# Fitting an antibody to an archaeal MoaD family protein

How can one binding surface suit both oily and charged side chains? The target, a MoaD family protein from Archaea, poses this problem by placing exposed phenylalanines and leucines near arginines and an aspartate. Covering hydrocarbon is generally favorable, while taking a charge out of water is costly without a partner.

Target sequence: MGVHVMVKVKVKFFASLRDKYKVREVEVDCDGGLESLMHSLDSKVKGVRRDLFDDEKRTVKDNVLFLLNGVNVKTMKEPIRFKDGDIVSIFPPIAGG

Starting antibody Fv: VH: EVQLVQSGAEVKKPGSSVKVSCKASGGNFSTSIINWVRQAPGQGLEWMGGILVIFGNTNYAQKFQGRVTITADESTSTAYMELSSLRSEDTAVYFCARMGFTDPDNAFIWGQGTMVTVSS VL: QSVLTQPPSASGTPGLRVTISCSGSSSIIGRNDLNWYQHLPGTAPKLLIHSDNKRPSGVPDRFSGSKSGTSASLAISGLQSEDEADYYCAAVEFDRLGEVFGGGTKLTVL

Structure prediction before any mutation:
Amino acid sequence: MGVHVMVKVKVKFFASLRDKYKVREVEVDCDGGLESLMHSLDSKVKGVRRDLFDDEKRTVKDNVLFLLNGVNVKTMKEPIRFKDGDIVSIFPPIAGG
Amino acid sequence: EVQLVQSGAEVKKPGSSVKVSCKASGGNFSTSIINWVRQAPGQGLEWMGGILVIFGNTNYAQKFQGRVTITADESTSTAYMELSSLRSEDTAVYFCARMGFTDPDNAFIWGQGTMVTVSS
Amino acid sequence: QSVLTQPPSASGTPGLRVTISCSGSSSIIGRNDLNWYQHLPGTAPKLLIHSDNKRPSGVPDRFSGSKSGTSASLAISGLQSEDEADYYCAAVEFDRLGEVFGGGTKLTVL
Repeated sequence: MGVHVMVKVKVKFFASLRDKYKVREVEVDCDGGLESLMHSLDSKVKGVRRDLFDDEKRTVKDNVLFLLNGVNVKTMKEPIRFKDGDIVSIFPPIAGG
Repeated sequence: EVQLVQSGAEVKKPGSSVKVSCKASGGNFSTSIINWVRQAPGQGLEWMGGILVIFGNTNYAQKFQGRVTITADESTSTAYMELSSLRSEDTAVYFCARMGFTDPDNAFIWGQGTMVTVSS
Repeated sequence: QSVLTQPPSASGTPGLRVTISCSGSSSIIGRNDLNWYQHLPGTAPKLLIHSDNKRPSGVPDRFSGSKSGTSASLAISGLQSEDEADYYCAAVEFDRLGEVFGGGTKLTVL
């Protein structure tokens, strides 16, 4: 294994996250794991890991909607393994009325 | 393919309530926002409110605050809009519409509309 | 009072091009994705343009959208009689779980 294979993931931000981070989307490289994705994302979007990731549970925060190709990752039975071209959509807690 | 199918037309008396259903098929119901929008005769499209299904959060237009209730049932993939204290000005076609987050071709899908007539 | 302003009517000649404008504040038009809908009486609104200028599958390329600053525009080239309809711009406010609609433009094809 002389080659470290990275996958390219497009991350889309919705709602107040667009205001907070000043971007609609970014592309990041990661090793396929969630923590790798959050690390790479945090290097491009300052503070995103602290805002969206629960370090104790080692997953996204409970009140964050994190979709992998339209599927809520919290309903997945297997650990997340990102593939090249995957689309992640992130939606923050929504202030209701 | 995402489709939204709404309940049939209703004729209501002033002061009563109406509850319109919106059944979704295809796509992921829980990870969508369901909007309710109406159009009275001769008027434009008027947003009434929306619900983020997975978390149950709602937001309502101020005009309807206190009279409108939007709910969703994930087990049946059905959203509901209930409008109370009906008056003749509420005569309109009521639409549900889906806002999704990942598939732009299916992100903004509308139901066929439900005519609600309020008359004595 | 609509937050997004459209002319109440427009007209065009078959085969030619028309544009329909939509204006508002930069906090509404500049910050949000903008949609355009075609609405024929008796039917549901149909999405023509999403994300300011993108066509969903099945929408003819004679429909196009553009946006800058505080204004947006829908252009219809090769105008056909079937294009006679109401047209709405809408700003997508994900934080508010909804869309802000313009007042609509009735397009007549002469």

All structures and changes in binding described here are computed, not measured in a laboratory. Antibody residues are marked heavy or light, and numbering runs sequentially along each chain. Each trial mutates the running best, initially the starting design, and is compared with it.

## Trial 1: heavy L52K/light R31Q

Heavy L52 in CDR-H2 rests against target F91 and I94, and light R31 in CDR-L1 forms a salt bridge with target D19. What happens when they become lysine and glutamine?

Prediction: The pair ranks far lower, with no reliable placement on the target. Burying a charge and losing a salt bridge are both plausible causes.

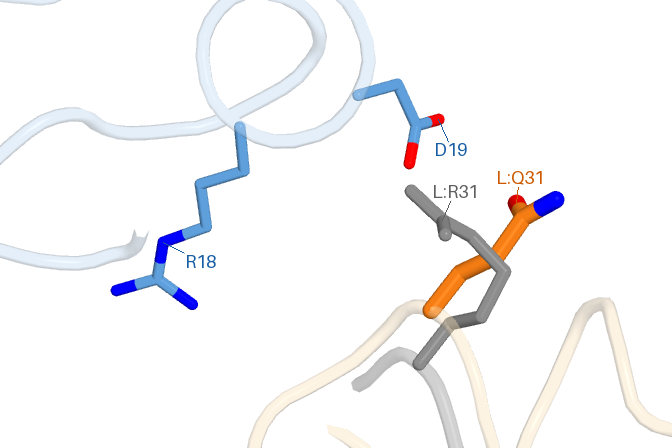
Light R31Q beside target R18 and D19, with the old side chain gray, the new one orange and target residues blue. Dashes in these pictures mark polar contacts in a single prediction; a bond that most other predictions lack is treated as absent in the text.

## Trial 2: heavy F101M

Heavy F101 in CDR-H3 lies against target F14, L67 and F91. How does flexible methionine compare with the ring?

Prediction: The calculation disfavors it. Methionine keeps target L67 and F91 but trades F14 for L65. Elsewhere, heavy T31 leaves target L67 and light D95 loses its hydrogen bond to target S16. These losses may outweigh a new backbone hydrogen bond between light R31 and target R18.

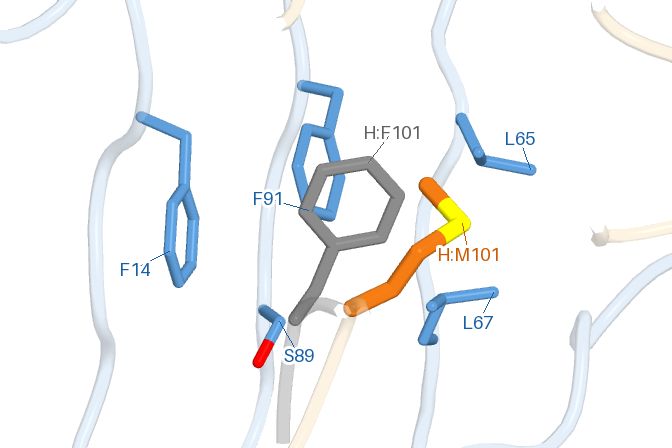
Heavy F101M among target F14, L65, L67 and F91.

## Trial 3: heavy L52M/light D33F

Heavy L52 touches target F91 and I94, while light D33 in CDR-L1 makes salt bridges with target R18 and R24. What do methionine and phenylalanine do here?

Prediction: Together they are predicted to be severely damaging, leaving the binding geometry uncertain. Phenylalanine cannot balance the arginines' charge, a likely cause, although the mutations are not separated.

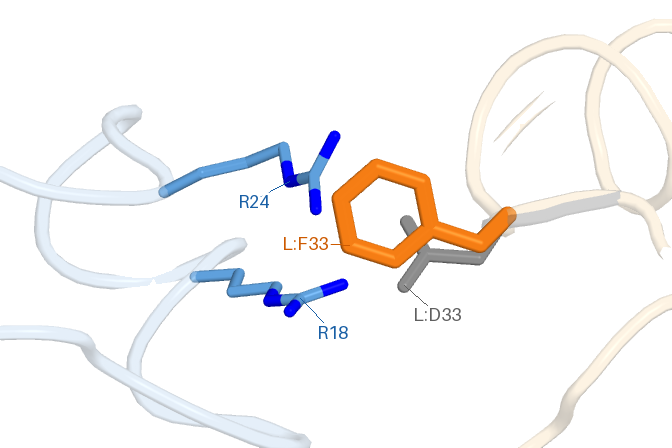
Light D33F near target R18 and R24, overlaid on the earlier design's pose.

## Trial 4: light R31K/light F94W

Light R31 pairs with target D19, and light F94 in CDR-L3 covers target F14, A15 and F91. What follows from a different positive side chain and a larger ring?

Prediction: This design ranks higher and becomes the running best. Lysine retains the salt bridge and adds a backbone hydrogen bond with target R24. Tryptophan covers the same residues as before, perhaps more fully, while heavy L52 and N57 stop packing against target I94. Either mutation could supply the gain.

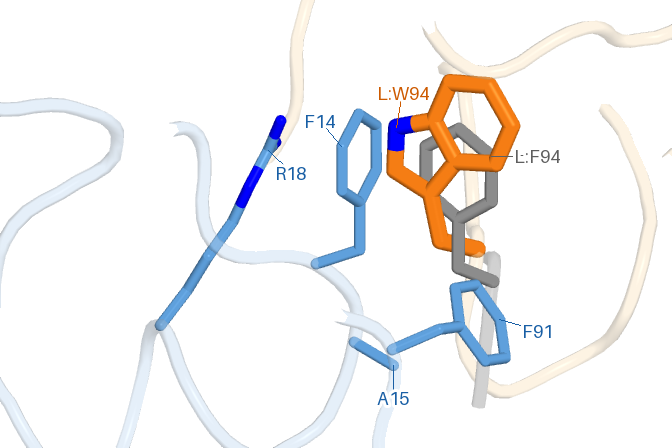
Light F94W with target F14, A15, R18 and F91.

## Trial 5: light D33R

Light D33 pairs with target R18 and R24. What does reversing its charge do?

Prediction: The calculation strongly disfavors arginine and settles on no dependable arrangement. Repulsion probably replaces the attraction to both target arginines.

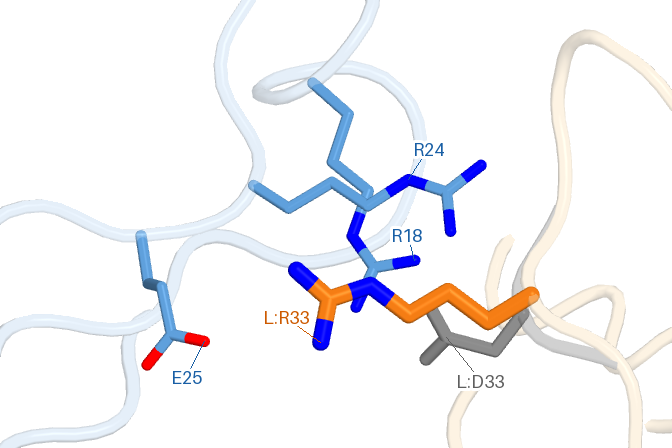
Light D33R near target R18, R24 and E25, overlaid on the earlier design's pose.

## Trial 6: heavy F101W/light W94F

Heavy F101 contacts target F14, L67 and F91 and has a backbone hydrogen bond with S89. Light W94 covers target F14, A15 and F91. What if the two rings trade places?

Prediction: The swap ranks far lower, without a trustworthy complex. Since the starting design accommodates light F94, crowding by heavy W101 is a reasonable suspicion.

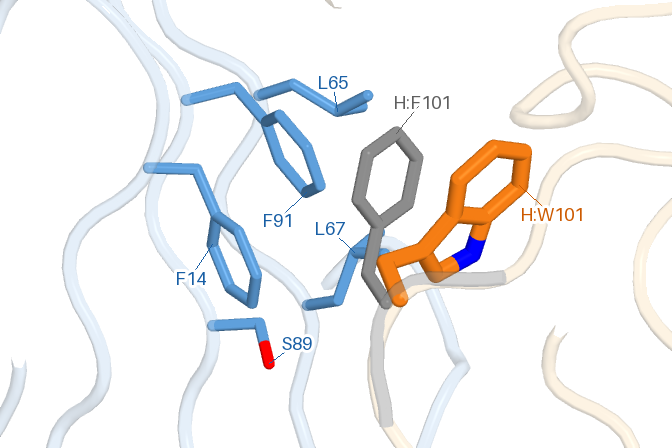
Heavy F101W among target F14, L67, S89 and F91.

## Trial 7: heavy T31L/heavy N57V/light W94M

Heavy T31 in CDR-H1 touches target L67 and hydrogen-bonds to the G70 backbone. Heavy N57 in CDR-H2 bonds to the backbone of target I94, and light W94 covers target F14, A15 and F91. How do three nonpolar, ringless replacements fare?

Prediction: The set is predicted to be highly damaging, and its placement is unresolved. Leucine and valine cannot make side-chain hydrogen bonds, and methionine lacks tryptophan's broad face. Any of these could matter.

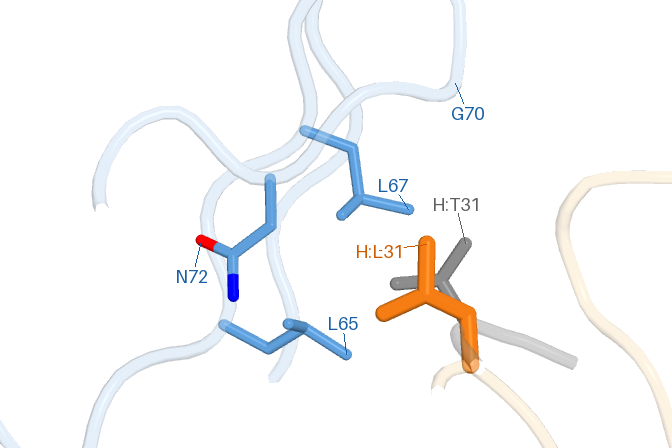
Heavy T31L beside target L65, L67, G70 and N72.

## Trial 8: light N32P/light D33S

In CDR-L1, light N32 only grazes target R24, while light D33 pairs with target R18 and R24. What comes of proline and serine here?

Prediction: They are strongly disfavored, yielding no clear binding geometry. Serine gives up the negative charge, and proline may also distort the loop.

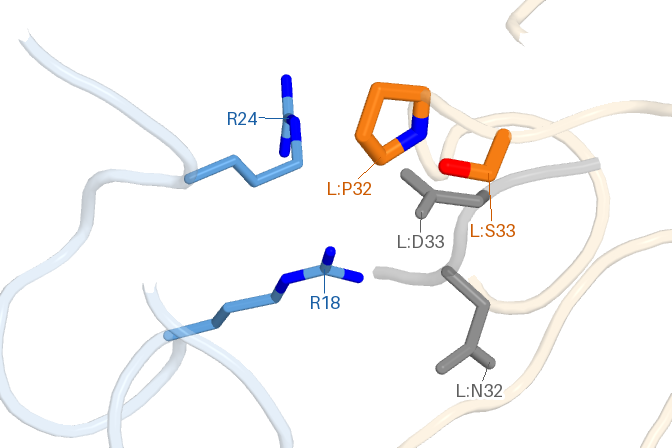
Light N32P and D33S with target R18 and R24.

## Trial 9: heavy L52Y/light G30E/light L97Q

Heavy L52 contacts target F91, light G30 in CDR-L1 brushes target R24, and light L97 in CDR-L3 rests on target I94. How does the site respond to more polar replacements?

Prediction: The variant ranks far lower and cannot be placed reliably. Tyrosine's bulk, the loss of glycine's flexibility or poorer hydrophobic contact by glutamine might each contribute.

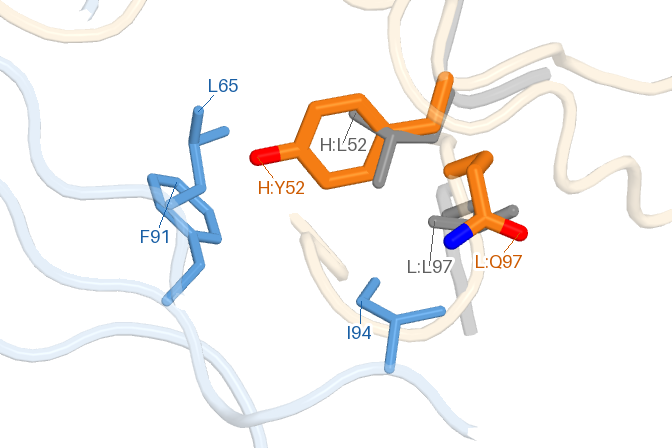
Heavy L52Y and light L97Q near target L65, F91 and I94.

## Trial 10: light D33W

Light D33 forms salt bridges with target R18 and R24, and arginines can also stack on aromatic rings. How does tryptophan compare?

Prediction: It is predicted to be very damaging, with no credible docked structure. Any stacking apparently fails to repay the lost charge pairing or the added bulk.

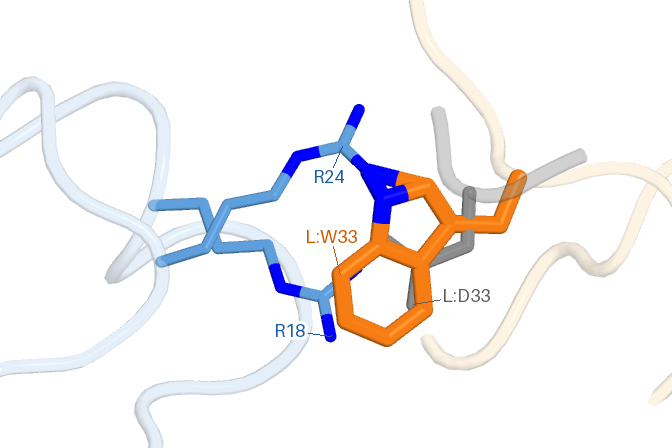
Light D33W near target R18 and R24, overlaid on the earlier design's pose.

## Trial 11: heavy F101M

Heavy F101 touches target F14, L67 and F91, with a backbone hydrogen bond to S89. What does methionine do now that light K31 and W94 are present?

Prediction: The calculation favors it, making this the running best. Methionine preserves those contacts and adds target L65, this time without surrendering F14. Light W94 shares target F14 and F91 and may alter the fit, so a mutation's value can depend on its surroundings.

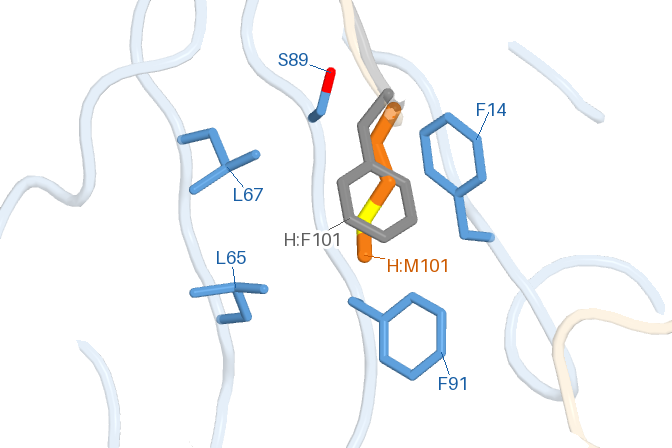
Heavy F101M with target F14, L65, L67, S89 and F91.

## Trial 12: heavy T102E/light N32H

Heavy T102 in CDR-H3 lies against target N69 and G70, with hydrogen bonds involving backbone atoms to K12 and G70. Light N32 skims target R24. What changes with glutamate and histidine?

Prediction: The pair is predicted to be tolerated, ranking about level, and is not carried forward. Both new residues make only marginal contact, and heavy M101 loses target L65. The contacts do not explain why these losses cost so little.

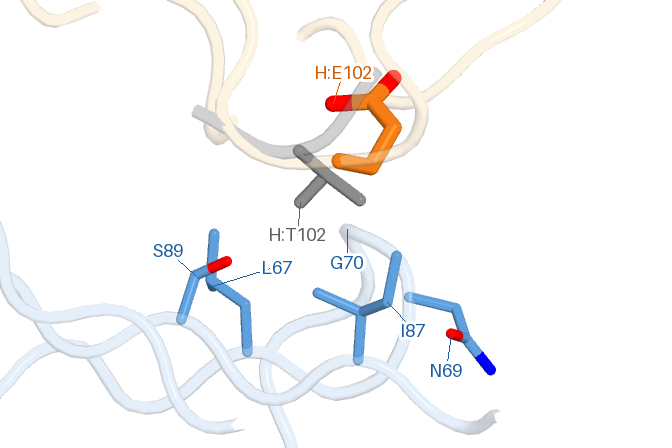
Heavy T102E beside target L67, N69, G70 and S89.

## Trial 13: heavy I33Y/heavy I54Y/light D95A

Heavy I33 in CDR-H1 meets target F91, heavy I54 in CDR-H2 meets target L65, and light D95 in CDR-L3 meets target A15. What is the effect of two tyrosines and an alanine?

Prediction: The combination ranks much lower, with its orientation left in doubt. The tyrosines may overfill spaces suited to isoleucine, though alanine could share the blame.

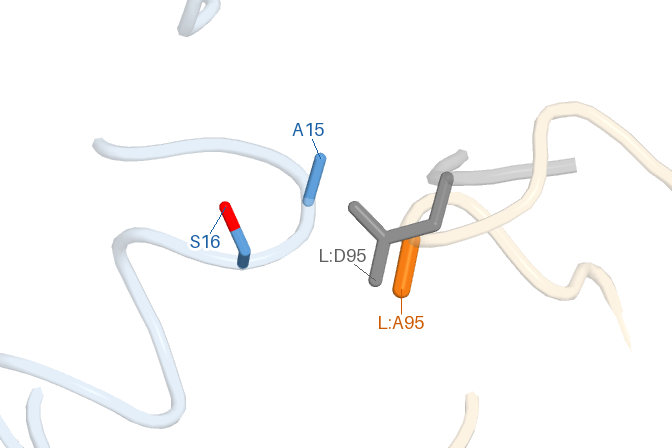
Light D95A near target A15 and S16, overlaid on the earlier design's pose.

## Trial 14: heavy T102S/light E99Q

Heavy T102 touches target N69 and G70 and hydrogen-bonds with K12 and G70. Light E99 in CDR-L3 has no consistent target contact. What does removing a methyl group and a charge do?

Prediction: The pair is predicted to be advantageous and joins the running best. Serine keeps both hydrogen bonds with less packing, and glutamine still lacks a regular partner. An easier fit or the altered charge might help, but the contacts do not settle it.

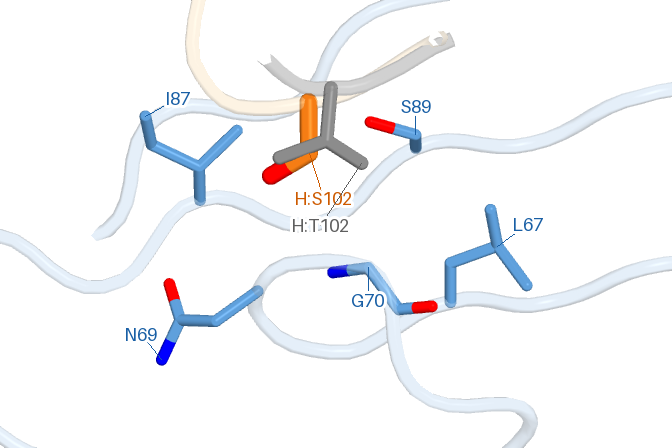
Heavy T102S beside target L67, N69, G70 and S89.

## Trial 15: heavy F55E

Heavy F55 in CDR-H2 makes no lasting contact with the target. What happens when it becomes glutamate?

Prediction: The mutation ranks lower and is set aside. Glutamate makes no lasting contact either, so the interface offers no direct explanation.

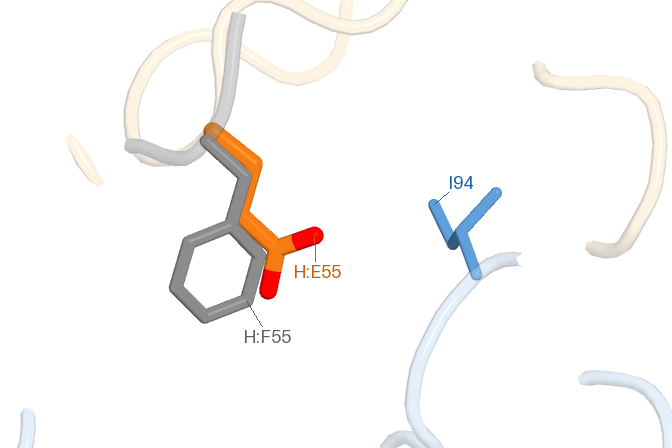
Heavy F55E near target I94.

## Trial 16: heavy F55E/heavy N106T/heavy A107S

Like heavy F55, heavy N106 and A107 in CDR-H3 lack persistent target contacts. How does the same glutamate fare alongside threonine and serine?

Prediction: Favored by the calculation, the trio becomes the running best. None of the new residues engages the target consistently, but heavy I54 gains contact with target N72. Because glutamate alone is disfavored, one or both CDR-H3 mutations appear to help, perhaps through loop shape.

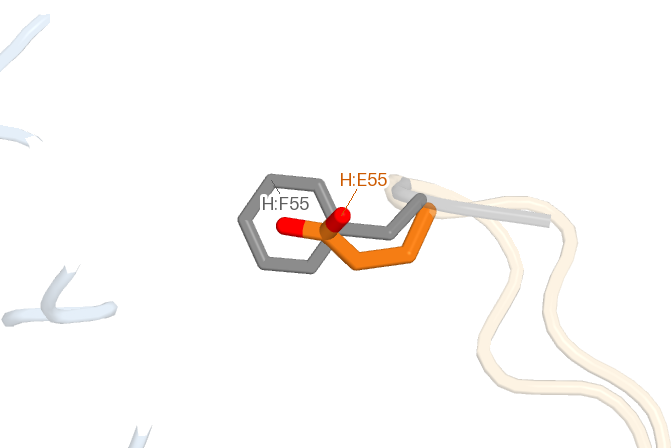
Heavy F55E, with no target residue close enough to draw.

## What this target wants from a binder

The overall best is the design from trial 16, which ranks far above the start and has a confidently predicted interface. It carries heavy F55E/F101M/T102S/N106T/A107S and light R31K/F94W/E99Q.

Final sequence: VH: EVQLVQSGAEVKKPGSSVKVSCKASGGNFSTSIINWVRQAPGQGLEWMGGILVIEGNTNYAQKFQGRVTITADESTSTAYMELSSLRSEDTAVYFCARMGMSDPDTSFIWGQGTMVTVSS VL: QSVLTQPPSASGTPGLRVTISCSGSSSIIGKNDLNWYQHLPGTAPKLLIHSDNKRPSGVPDRFSGSKSGTSASLAISGLQSEDEADYYCAAVEWDRLGQVFGGGTKLTVL

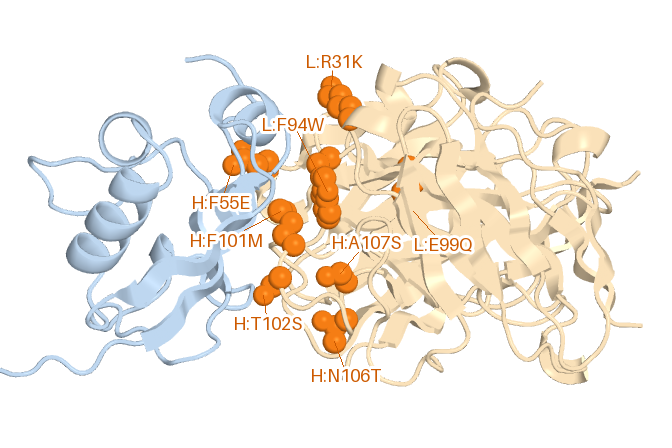
The final complex, with the target pale blue, the binder pale orange and side chains that differ from the start as orange spheres.

The predictions favor a fitted hydrophobic cover over target F14, L65, L67 and F91: a broad ring at light 94, flexible methionine at heavy 101 in its company, and aliphatic residues at heavy 33, 52 and 54. At the rim, they favor small hydroxyl side chains at heavy 31 and 102, which bond to the backbone of target G70.

The clearest predicted preference is for aspartate at light 33, facing target R18 and R24. In the final model, target R24 also pairs with light D52 and makes backbone hydrogen bonds with light G30, K31 and N32, although the like charge of light K67 lies close by.

The calculations argue against a positive or aromatic residue at light 33. They also disfavor combinations that put larger rings at heavy 33, 52, 54 or 101, or a charge at heavy 52, though those mutations are never tested alone.